# Fitting an antibody to a bacterial response regulator

The starting design is an antibody Fv, modelled lying across a helix and a neighbouring strand of its target, a bacterial two-component response regulator. All structures and binding effects described here come from computation, not experiment.

Target: MSAKEKTILIVDDELEVSELFSEMLTLVGFQVRSSHHYQHAIESINTSPPDGIVLDVMMPETSGLEVLNFVRKHPIYRDIPVVIVSSKGFPVDIDNGVKAGANIYLTKPVSFPDLTRAVQNALQASR

Starting design: VH: DVKLVESGGGLVKLGGSLKLSCAASGFTFSKHYMSWVRQTPEKRLELVAVIANVGDAAYYPDTVKGRFTISRDNAQNTLYLQMSSLKSEDTALYYCARKGLVGISGLDYWGQGTTLTVSS VL: DVVMTQTPLSLPVSLGDQASISCRSSQSLEQGEDPPKLHWYLQKPGQSPKLLIYKVSNRASGVPDRFSGSGSGTDFTLKISRVEAEDLGVYFCSQGTFQPYTFGGGTKLEIK

Here is the predicted structure of the unmutated complex.
């Protein structure tokens, strides 16, 4: 499936990281939207559901997982692909993200090919 | 102190090929995405290609996709544009341009350009 | 592709005048909580373009404070509070929100 016409929501409170991910995803043709606060991410999803989400779960504590939980419990949004990107890389952290319903879990720092491939794969698996 | 110098332009027949170069100095070349932007005889600006800072990804508008290849040599601080299957619409002044780092995001330095003329 | 439309195409002024240039995009450039990637360039006669304003309203290094940018959604404006001779040339807006990045057709600021 082509990246062109697909919208990715980035949820990350670190502005420079969010802009870096935006540049990576825009280069391969995704449309990109950003939220820097988890409550604003939920509002953004309700206003216009994205085709996929890149989600930082570290900020602060577990508020990113609450965004994932909101999506997975929602009758309309529950199948939106979610790629977690986190500085927490221990096996228990990865397992918790996957148990919460993340499609893919990436550990920061994230390379251009790893991020773009993960998003593309997550979008294809949800077809 | 930032300097971008394009070279390699010239007169080429329809269907021909040409490679442009851009020598960069005065900044850490390998940290910046780079672009080729052309200015047509009608003075319109058009993106030609974008390449990521380490060269592992590139974007091409449909007008040049499959005919043009952007590349970079970070050890030599040089950006390239290989052009083939040239059309009359490719006649333009070709600029090498640096994308600013994350906070800026625009094309913050441009070279003087090198001219490509495609003749029948 | 996102079409960027500038008005006017030509803007004759006297030195010291206020000048205003409009840029409209064919679709919204909003990226959630990030500023739109709407930029302005000045191409002086015989020169290459130079970045003037980035992300709607941020002046590039060395750009005087008589230049200001504003706007949101699909509508953006560049203003020059007092035009000086070194401000003459062609102004281009551009968007970097969607690939391919696209440019407006230009507005020529010239002495009447």
């Amino acid at each position: 499936m082509s990246a062109k016409e697909k919208t990715i929501l980035i949820v990350d409170d670190e502005l420079e990281v969010s802009e870096l991910f935006s540049e990576m995803l825009t280069l391969v043709g995704f449309q990109v939207r950003s939220s820097h606060h988890y409550q604003h991410a939920i509002e953004s999803i309700n206003t216009s559901p994205p085709d996929g989400i890149v989600l930082d779960v570290m900020m602060p504590e577990t508020s990113g997982l609450e965004v994932l939980n909101f999506v997975r419990k929602h009758p309309i949004y529950r199948d939106i692909p979610v790629v977690i990107v986190s500085s927490k890389g221990f096996p228990v952290d990865i397992d918790n993200g996957v148990k919460a319903g993340a499609n893919i879990y990436l550990t920061k720092p994230v390379s251009f090919p790893d991020l773009t491939r993960a998003v593309q794969n997550a979008l294809q698996a949800s077809r | 102190d930032v300097k971008l110098v394009e070279s390699g332009g010239g007169l080429v027949k329809l269907g021909g090929s040409l490679k442009l170069s851009c020598a960069a100095s005065g900044f850490t070349f390998s940290k910046h995405y780079m672009s080729w932007v052309r200015q047509t005889p009608e003075k319109r600006l058009e993106l030609v290609a974008v390449i990521a800072n380490v060269g592992d990804a590139a974007y091409y508008p449909d007008t040049v996709k499959g005919r043009f290849t952007i590349s970079r040599d970070n050890a030599q601080n040089t950006l390239y544009l290989q052009m083939s299957s040239l059309k009359s619409e490719d006649t333009a002044l070709y600029y090498c341009a640096r994308k600013g780092l994350v906070g800026i995001s625009g094309l913050d330095y441009w070279g003087q350009g090198t001219t490509l003329t495609v003749s029948s | 592709d996102v079409v960027m439309t500038q008005t006017p195409l030509s803007l004759p002024v006297s030195l010291g005048d206020q000048a205003s240039i409009s840029c409209r995009s064919s679709q919204s450039l909003e990226q959630g909580e990030d500023p739109p990637k709407l930029h302005w360039y000045l191409q002086k006669p015989g020169q290459s373009p130079k970045l003037l304003i980035y992300k709607v309203s941020n002046r590039a290094s060395g750009v005087p404070d008589r230049f200001s940018g504003s706007g949101s959604g699909t509508d953006f404006t560049l203003k020059i509070s007092r035009v000086e001779a070194e401000d003459l040339g062609v102004y281009f807006c551009s968007q970097g929100t969607f690939q391919p990045y696209t440019f407006g057709g230009g507005t020529k600021l010239e002495i009447k």

Numbering runs sequentially along each chain. VH Y33 and V50 cover target L27, while VH A57 rests against target F112. VH K99 and VL K55 form salt bridges with the helix's E23 and E19, respectively. In CDR-L1, VL Q31, E33 and D34 hydrogen-bond along the target from V32 to H36.

Each mutant is built on, and compared with, the best design so far: the incumbent.

## The light chain along the helix and strand

What does VL K37R do in CDR-L1? It is predicted to be neutral, so the incumbent stays. Lysine only grazes target E19 and S22, whereas arginine hydrogen-bonds to S22. A bond that competes with water may bring little net gain.

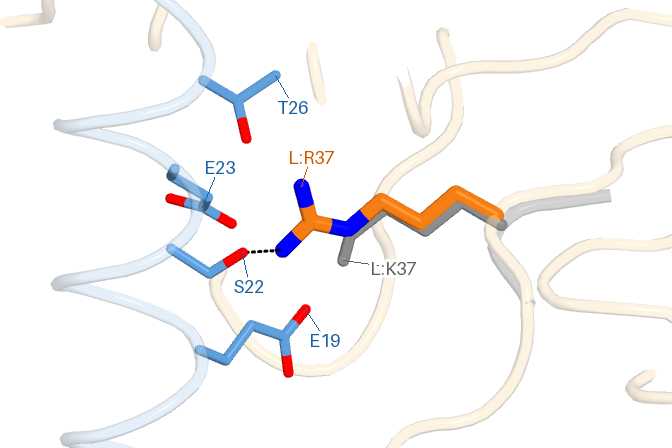
VL K37R near target E19, S22, E23 and T26, with the old side chain gray, the new one orange and the target's residues blue. Here and below, any dashes link polar atoms that lie close in one sampled model; the text goes by what most predictions agree on, which may be fewer bonds.

How about a longer acid in the same loop, VL D34E? This too is predicted to be harmless, and is not kept. Aspartate bonds to target S34 and H36, and glutamate to S18 and S34, apparently an even trade.

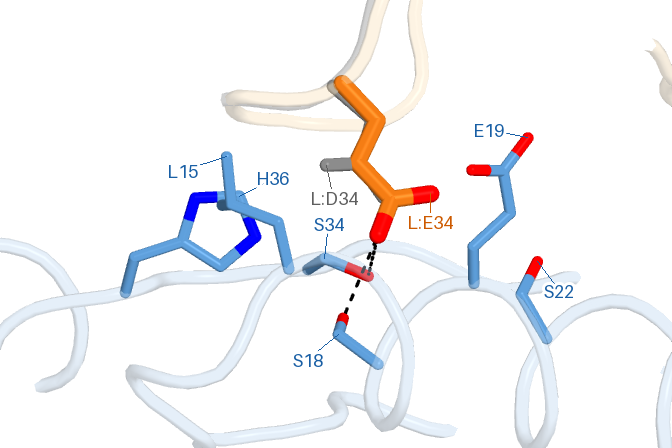
VL D34E beside target S18, S34 and H36.

What happens with VH D56A/VL F98W, in CDR-H2 and CDR-L3? By the model, the pair is about as likely to bind as the incumbent, which stays. Alanine gives up aspartate's faint contact with target F112 and P113, while tryptophan extends phenylalanine's packing from target Q31 to V32. Both effects could be small, or they could cancel.

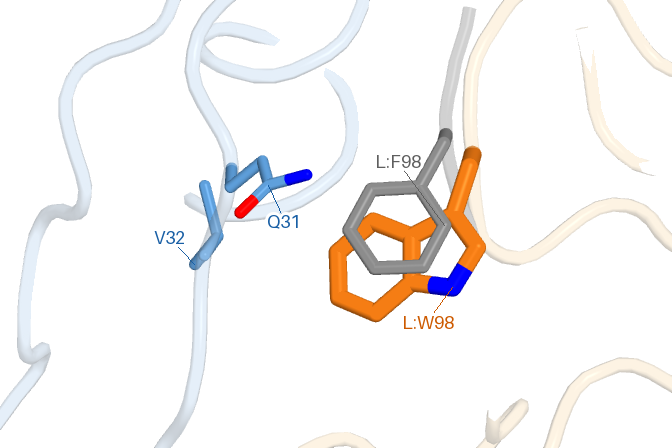
VL F98W with target Q31 and V32.

## The helix face and its borders

Does VH A52V, in CDR-H2, make a difference? It is predicted to be neutral and is left behind. Alanine skims target L27, whereas valine reaches target F112. The nonpolar chemistry suits the patch, but brings no evident benefit.

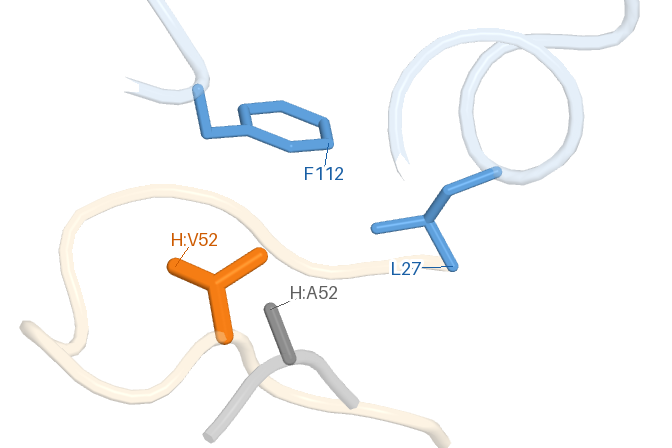
VH A52V near target L27 and F112.

What about VH V102N/VL Q31T, in CDR-H3 and CDR-L1? This mutant is a poorer predicted binder and is dropped. Valine lies against target E16 and E19, but asparagine only brushes E16. Threonine keeps the main-chain pairing with target S34 while losing glutamine's bond to the V32 backbone, perhaps for lack of reach. Either mutation could be responsible.

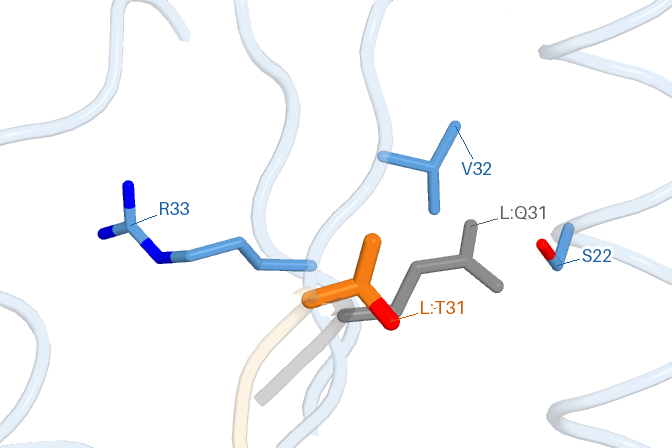
VL Q31T with target S22, V32 and R33.

How does VL Q99Y fare in CDR-L3? It is predicted to be deleterious, so glutamine stays. Glutamine rests on target T26. Tyrosine covers both T26 and L27, but VH V50 loses its hold on L27, suggesting that the ring displaces existing packing.

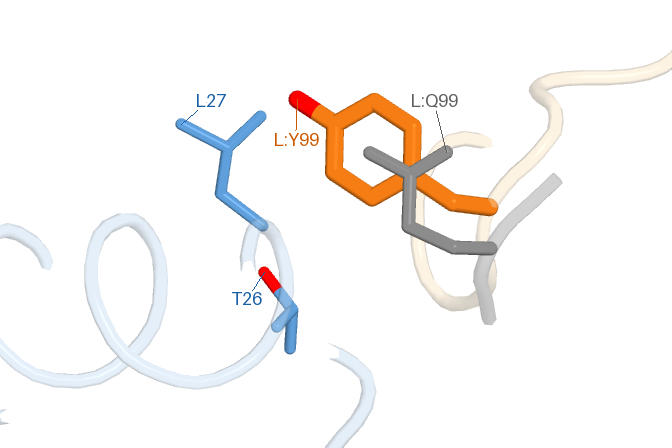
VL Q99Y beside target T26 and L27.

And VH Y33S, in CDR-H1? It is predicted to be beneficial and becomes the incumbent. Serine retains little of tyrosine's contact with target L27. However, VH A52 now meets target F112, and VL Q99 moves from target T26 to lie against G29 and hydrogen-bond to the L27 backbone. Removing the ring may let the surrounding loops settle more comfortably.

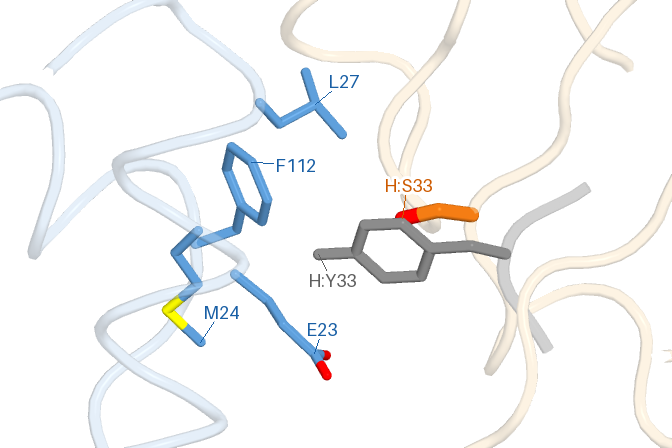
VH Y33S near target E23, M24, L27 and F112.

## CDR-L1 at the strand edge

What does VL G32L do to the new incumbent? The mutant is far less likely to bind, by the model, and is discarded. Glycine sits lightly against target R33 and S34. With leucine, the complex cannot be placed reliably, so its contacts offer no explanation.

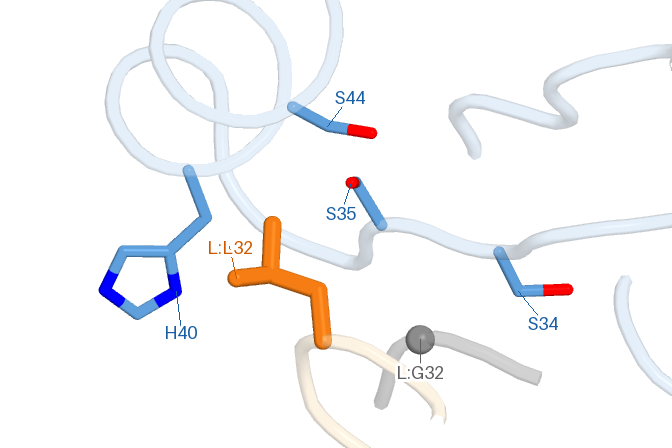
VL G32L with target S34, S35, H40 and S44.

What about a smaller side chain there, VL G32S? It is predicted to be harmful, though less severely, and glycine stays. Serine grazes target R33, S34 and S44, and VL D34 loses a bond that it makes to target S18 in the incumbent. Both results suggest that this position needs glycine's small size or backbone freedom.

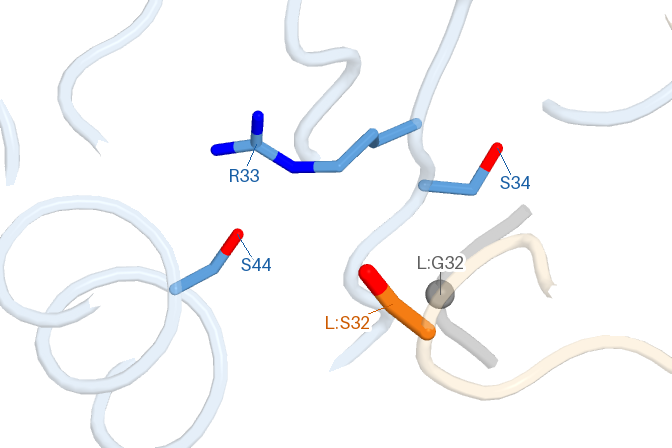
VL G32S near target R33, S34 and S44.

What comes of reversing the next residue's charge with VL E33R? The result is a much poorer predicted binder, also discarded. Glutamate pairs with the target S34 backbone, nestles against S35, H36 and H40, and hydrogen-bonds to H40 and the H36 backbone. Arginine yields no trustworthy binding arrangement. A long, positive hydrogen-bond donor probably cannot replace an acceptor here.

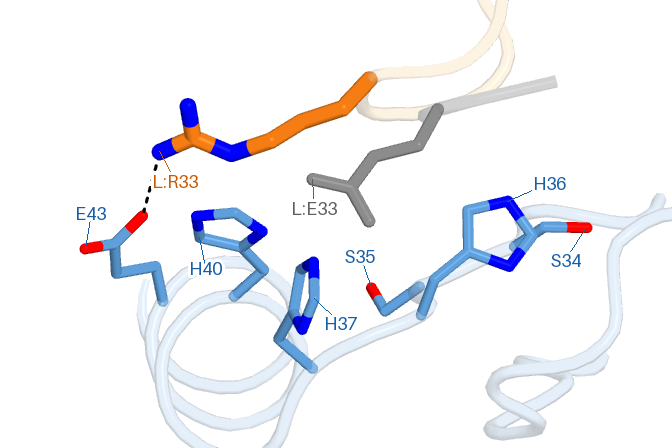
VL E33R among target S34, S35, H36, H37 and H40.

## The heavy chain loops

How does a large ring, VH A52W, fare in CDR-H2? It is predicted to be neutral and is not adopted. Alanine contacts target F112, while tryptophan spreads across L20, M24 and L27 as well. As with valine, extra nonpolar bulk fits without paying off.

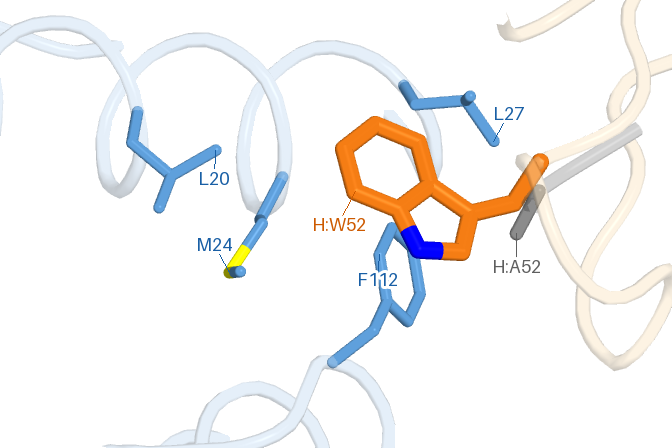
VH A52W with target L20, M24, L27 and F112.

Does VH I104S matter in CDR-H3? It is predicted to be harmless, leaving the incumbent in place. Isoleucine has no consistent target contact, and serine only skirts target E19 and E23. The position seems peripheral.

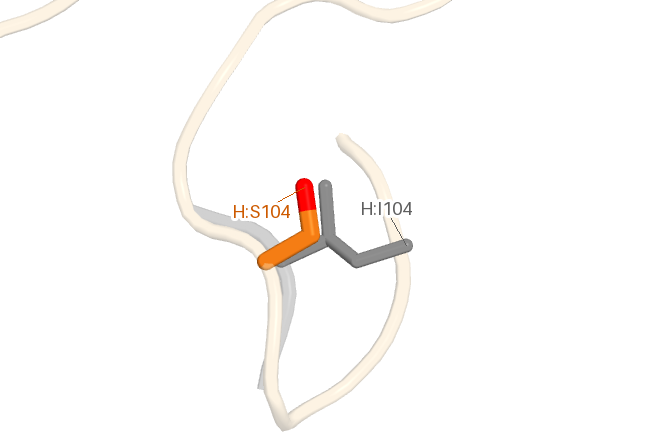
VH I104S, with no target residue close enough to be drawn.

What about VH Y59L, back in CDR-H2? It is predicted to be strongly deleterious, so tyrosine stays. Leucine sits more firmly on target L27 than tyrosine does. Yet VL Q31, K37 and Q99 lose their respective bonds to the target's V32 backbone, S22 and L27 backbone, although VL Q31 picks up S22 and VL Q99 returns to T26. Tyrosine may help position the two chains on the target.

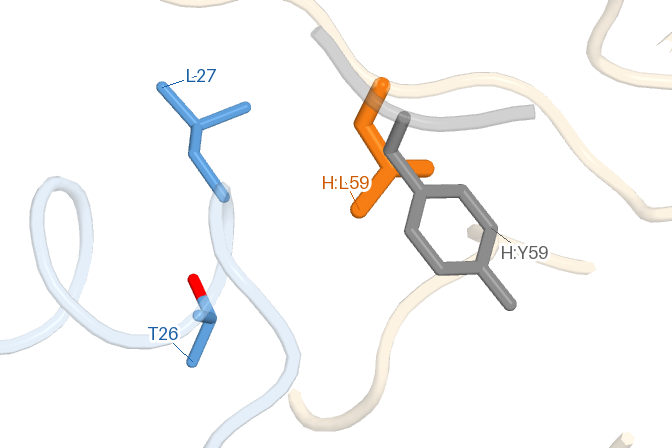
VH Y59L near target T26 and L27.

Does VH D56L change things in the same loop? It is predicted to be neutral and is set aside. Aspartate and leucine both lie against target P113, so that contact apparently needs no particular charge.

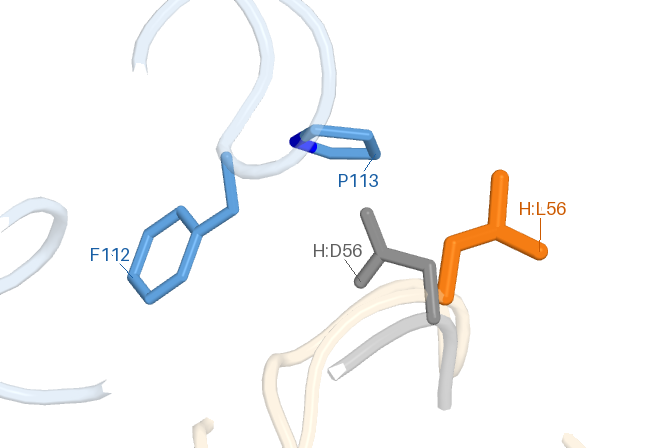
VH D56L beside target F112 and P113.

## CDR-L3 and neighbouring loops

What does VL Y101P do in CDR-L3? The mutant is less likely to bind, by the model, and is dropped. Tyrosine leans on target T26, while proline makes no lasting target contact. New bonds from VH G103 to target E19 and from VL Q99 to the T26 backbone seem not to compensate. Proline may also distort the loop.

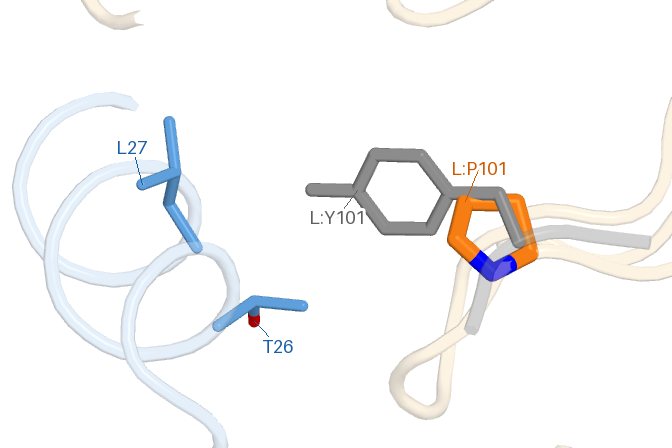
VL Y101P with target T26 and L27.

And VL T97N, in the same loop? It is predicted to be helpful and becomes the incumbent. Both side chains make only glancing contact with target T26. The differences appear in CDR-L1, where the backbones of VL Q31, E33 and D34 gain bonds to target S34, while VL Q31 loses its bond to the V32 backbone. The benefit may therefore be indirect, through loop positioning.

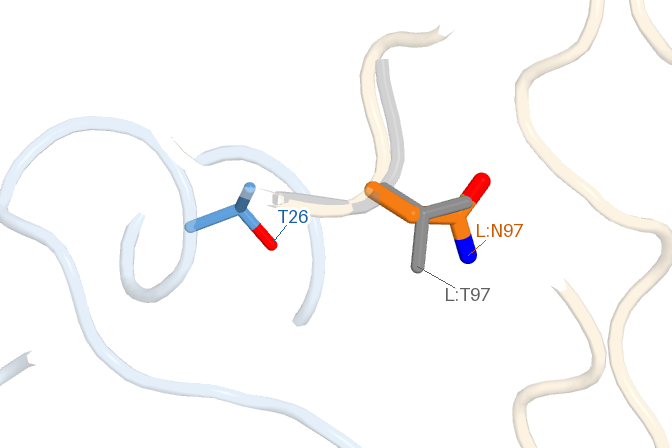
VL T97N near target T26.

What happens with VH A58G/VL D34N, in CDR-H2 and CDR-L1? This mutant is a better predicted binder and is carried forward. Glycine edges up to target L27 and V28, where alanine has no steady contact. Asparagine keeps aspartate's bonds to target S18, S34 and H36 and fits more snugly against S34. Elsewhere, VL D1 gains a salt bridge to target K4, while VH D56 loses its packing with target P113 and VL K37 with target E23. Shedding a charge near an acidic helix could help, as could a more flexible CDR-H2, but neither mutation is tested alone.

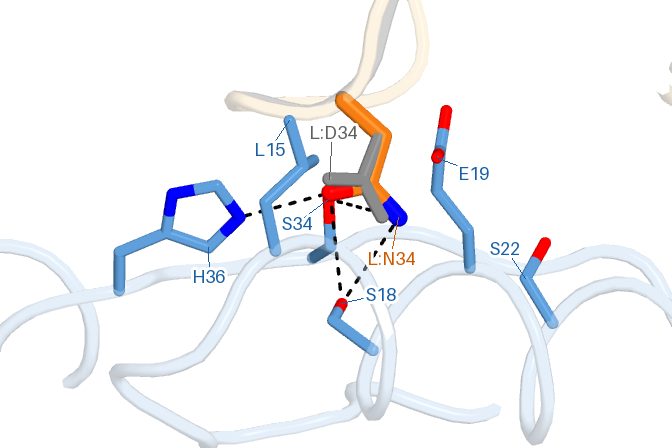
VL D34N beside target S18, S34 and H36.

## The assembled interface

The best design overall carries VH Y33S/A58G and VL D34N/T97N. It is a far better predicted binder than the start, with a confidently modelled interface.

Final design: VH: DVKLVESGGGLVKLGGSLKLSCAASGFTFSKHSMSWVRQTPEKRLELVAVIANVGDAGYYPDTVKGRFTISRDNAQNTLYLQMSSLKSEDTALYYCARKGLVGISGLDYWGQGTTLTVSS VL: DVVMTQTPLSLPVSLGDQASISCRSSQSLEQGENPPKLHWYLQKPGQSPKLLIYKVSNRASGVPDRFSGSGSGTDFTLKISRVEAEDLGVYFCSQGNFQPYTFGGGTKLEIK

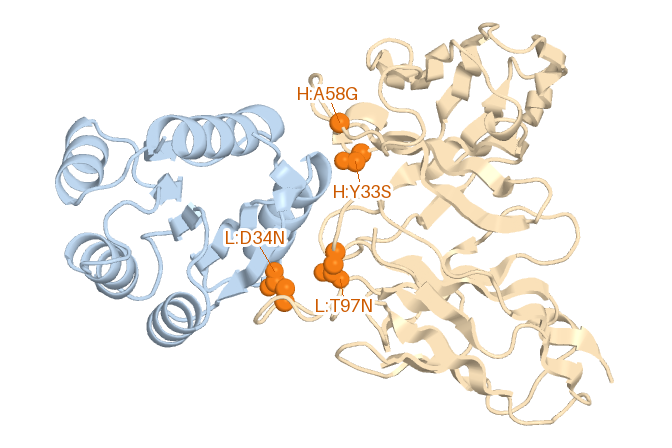
The final complex, with the target pale blue, the binder pale orange and side chains that differ from the start shown as orange spheres.

## What this target wants

At the target's strand edge, the predictions favor a closely fitted CDR-L1. That means glycine at VL 32, glutamate at VL 33 to meet target H36 and H40, and polar groups at VL 31 and 34 to bond around target V32 and S34.

Along the helix, the modelled interface pairs VH K99 and VL K55 with target E23 and E19, and sets nonpolar VH V102 against target E16 and L20. These contacts persist or shift only modestly, but their individual contributions are untested.

Around target T26 and L27, the predictions favor a small residue at VH 33, tyrosines at VH 59 and VL 101, glutamine at VL 99 to reach the L27 backbone, and asparagine at VL 97. VH V50 supplies nonpolar cover. Glycine at VH 58 and asparagine at VL 34 are favored as a pair, while VH 52, 56 and 104 look permissive.

The predictions argue against adding a side chain at VL 32, putting arginine at VL 33, crowding target L27 with a ring from VL 99, or replacing the tyrosines at VH 59 and VL 101 with leucine and proline. Extra contact from one side chain counts for little if it unsettles the loops around it.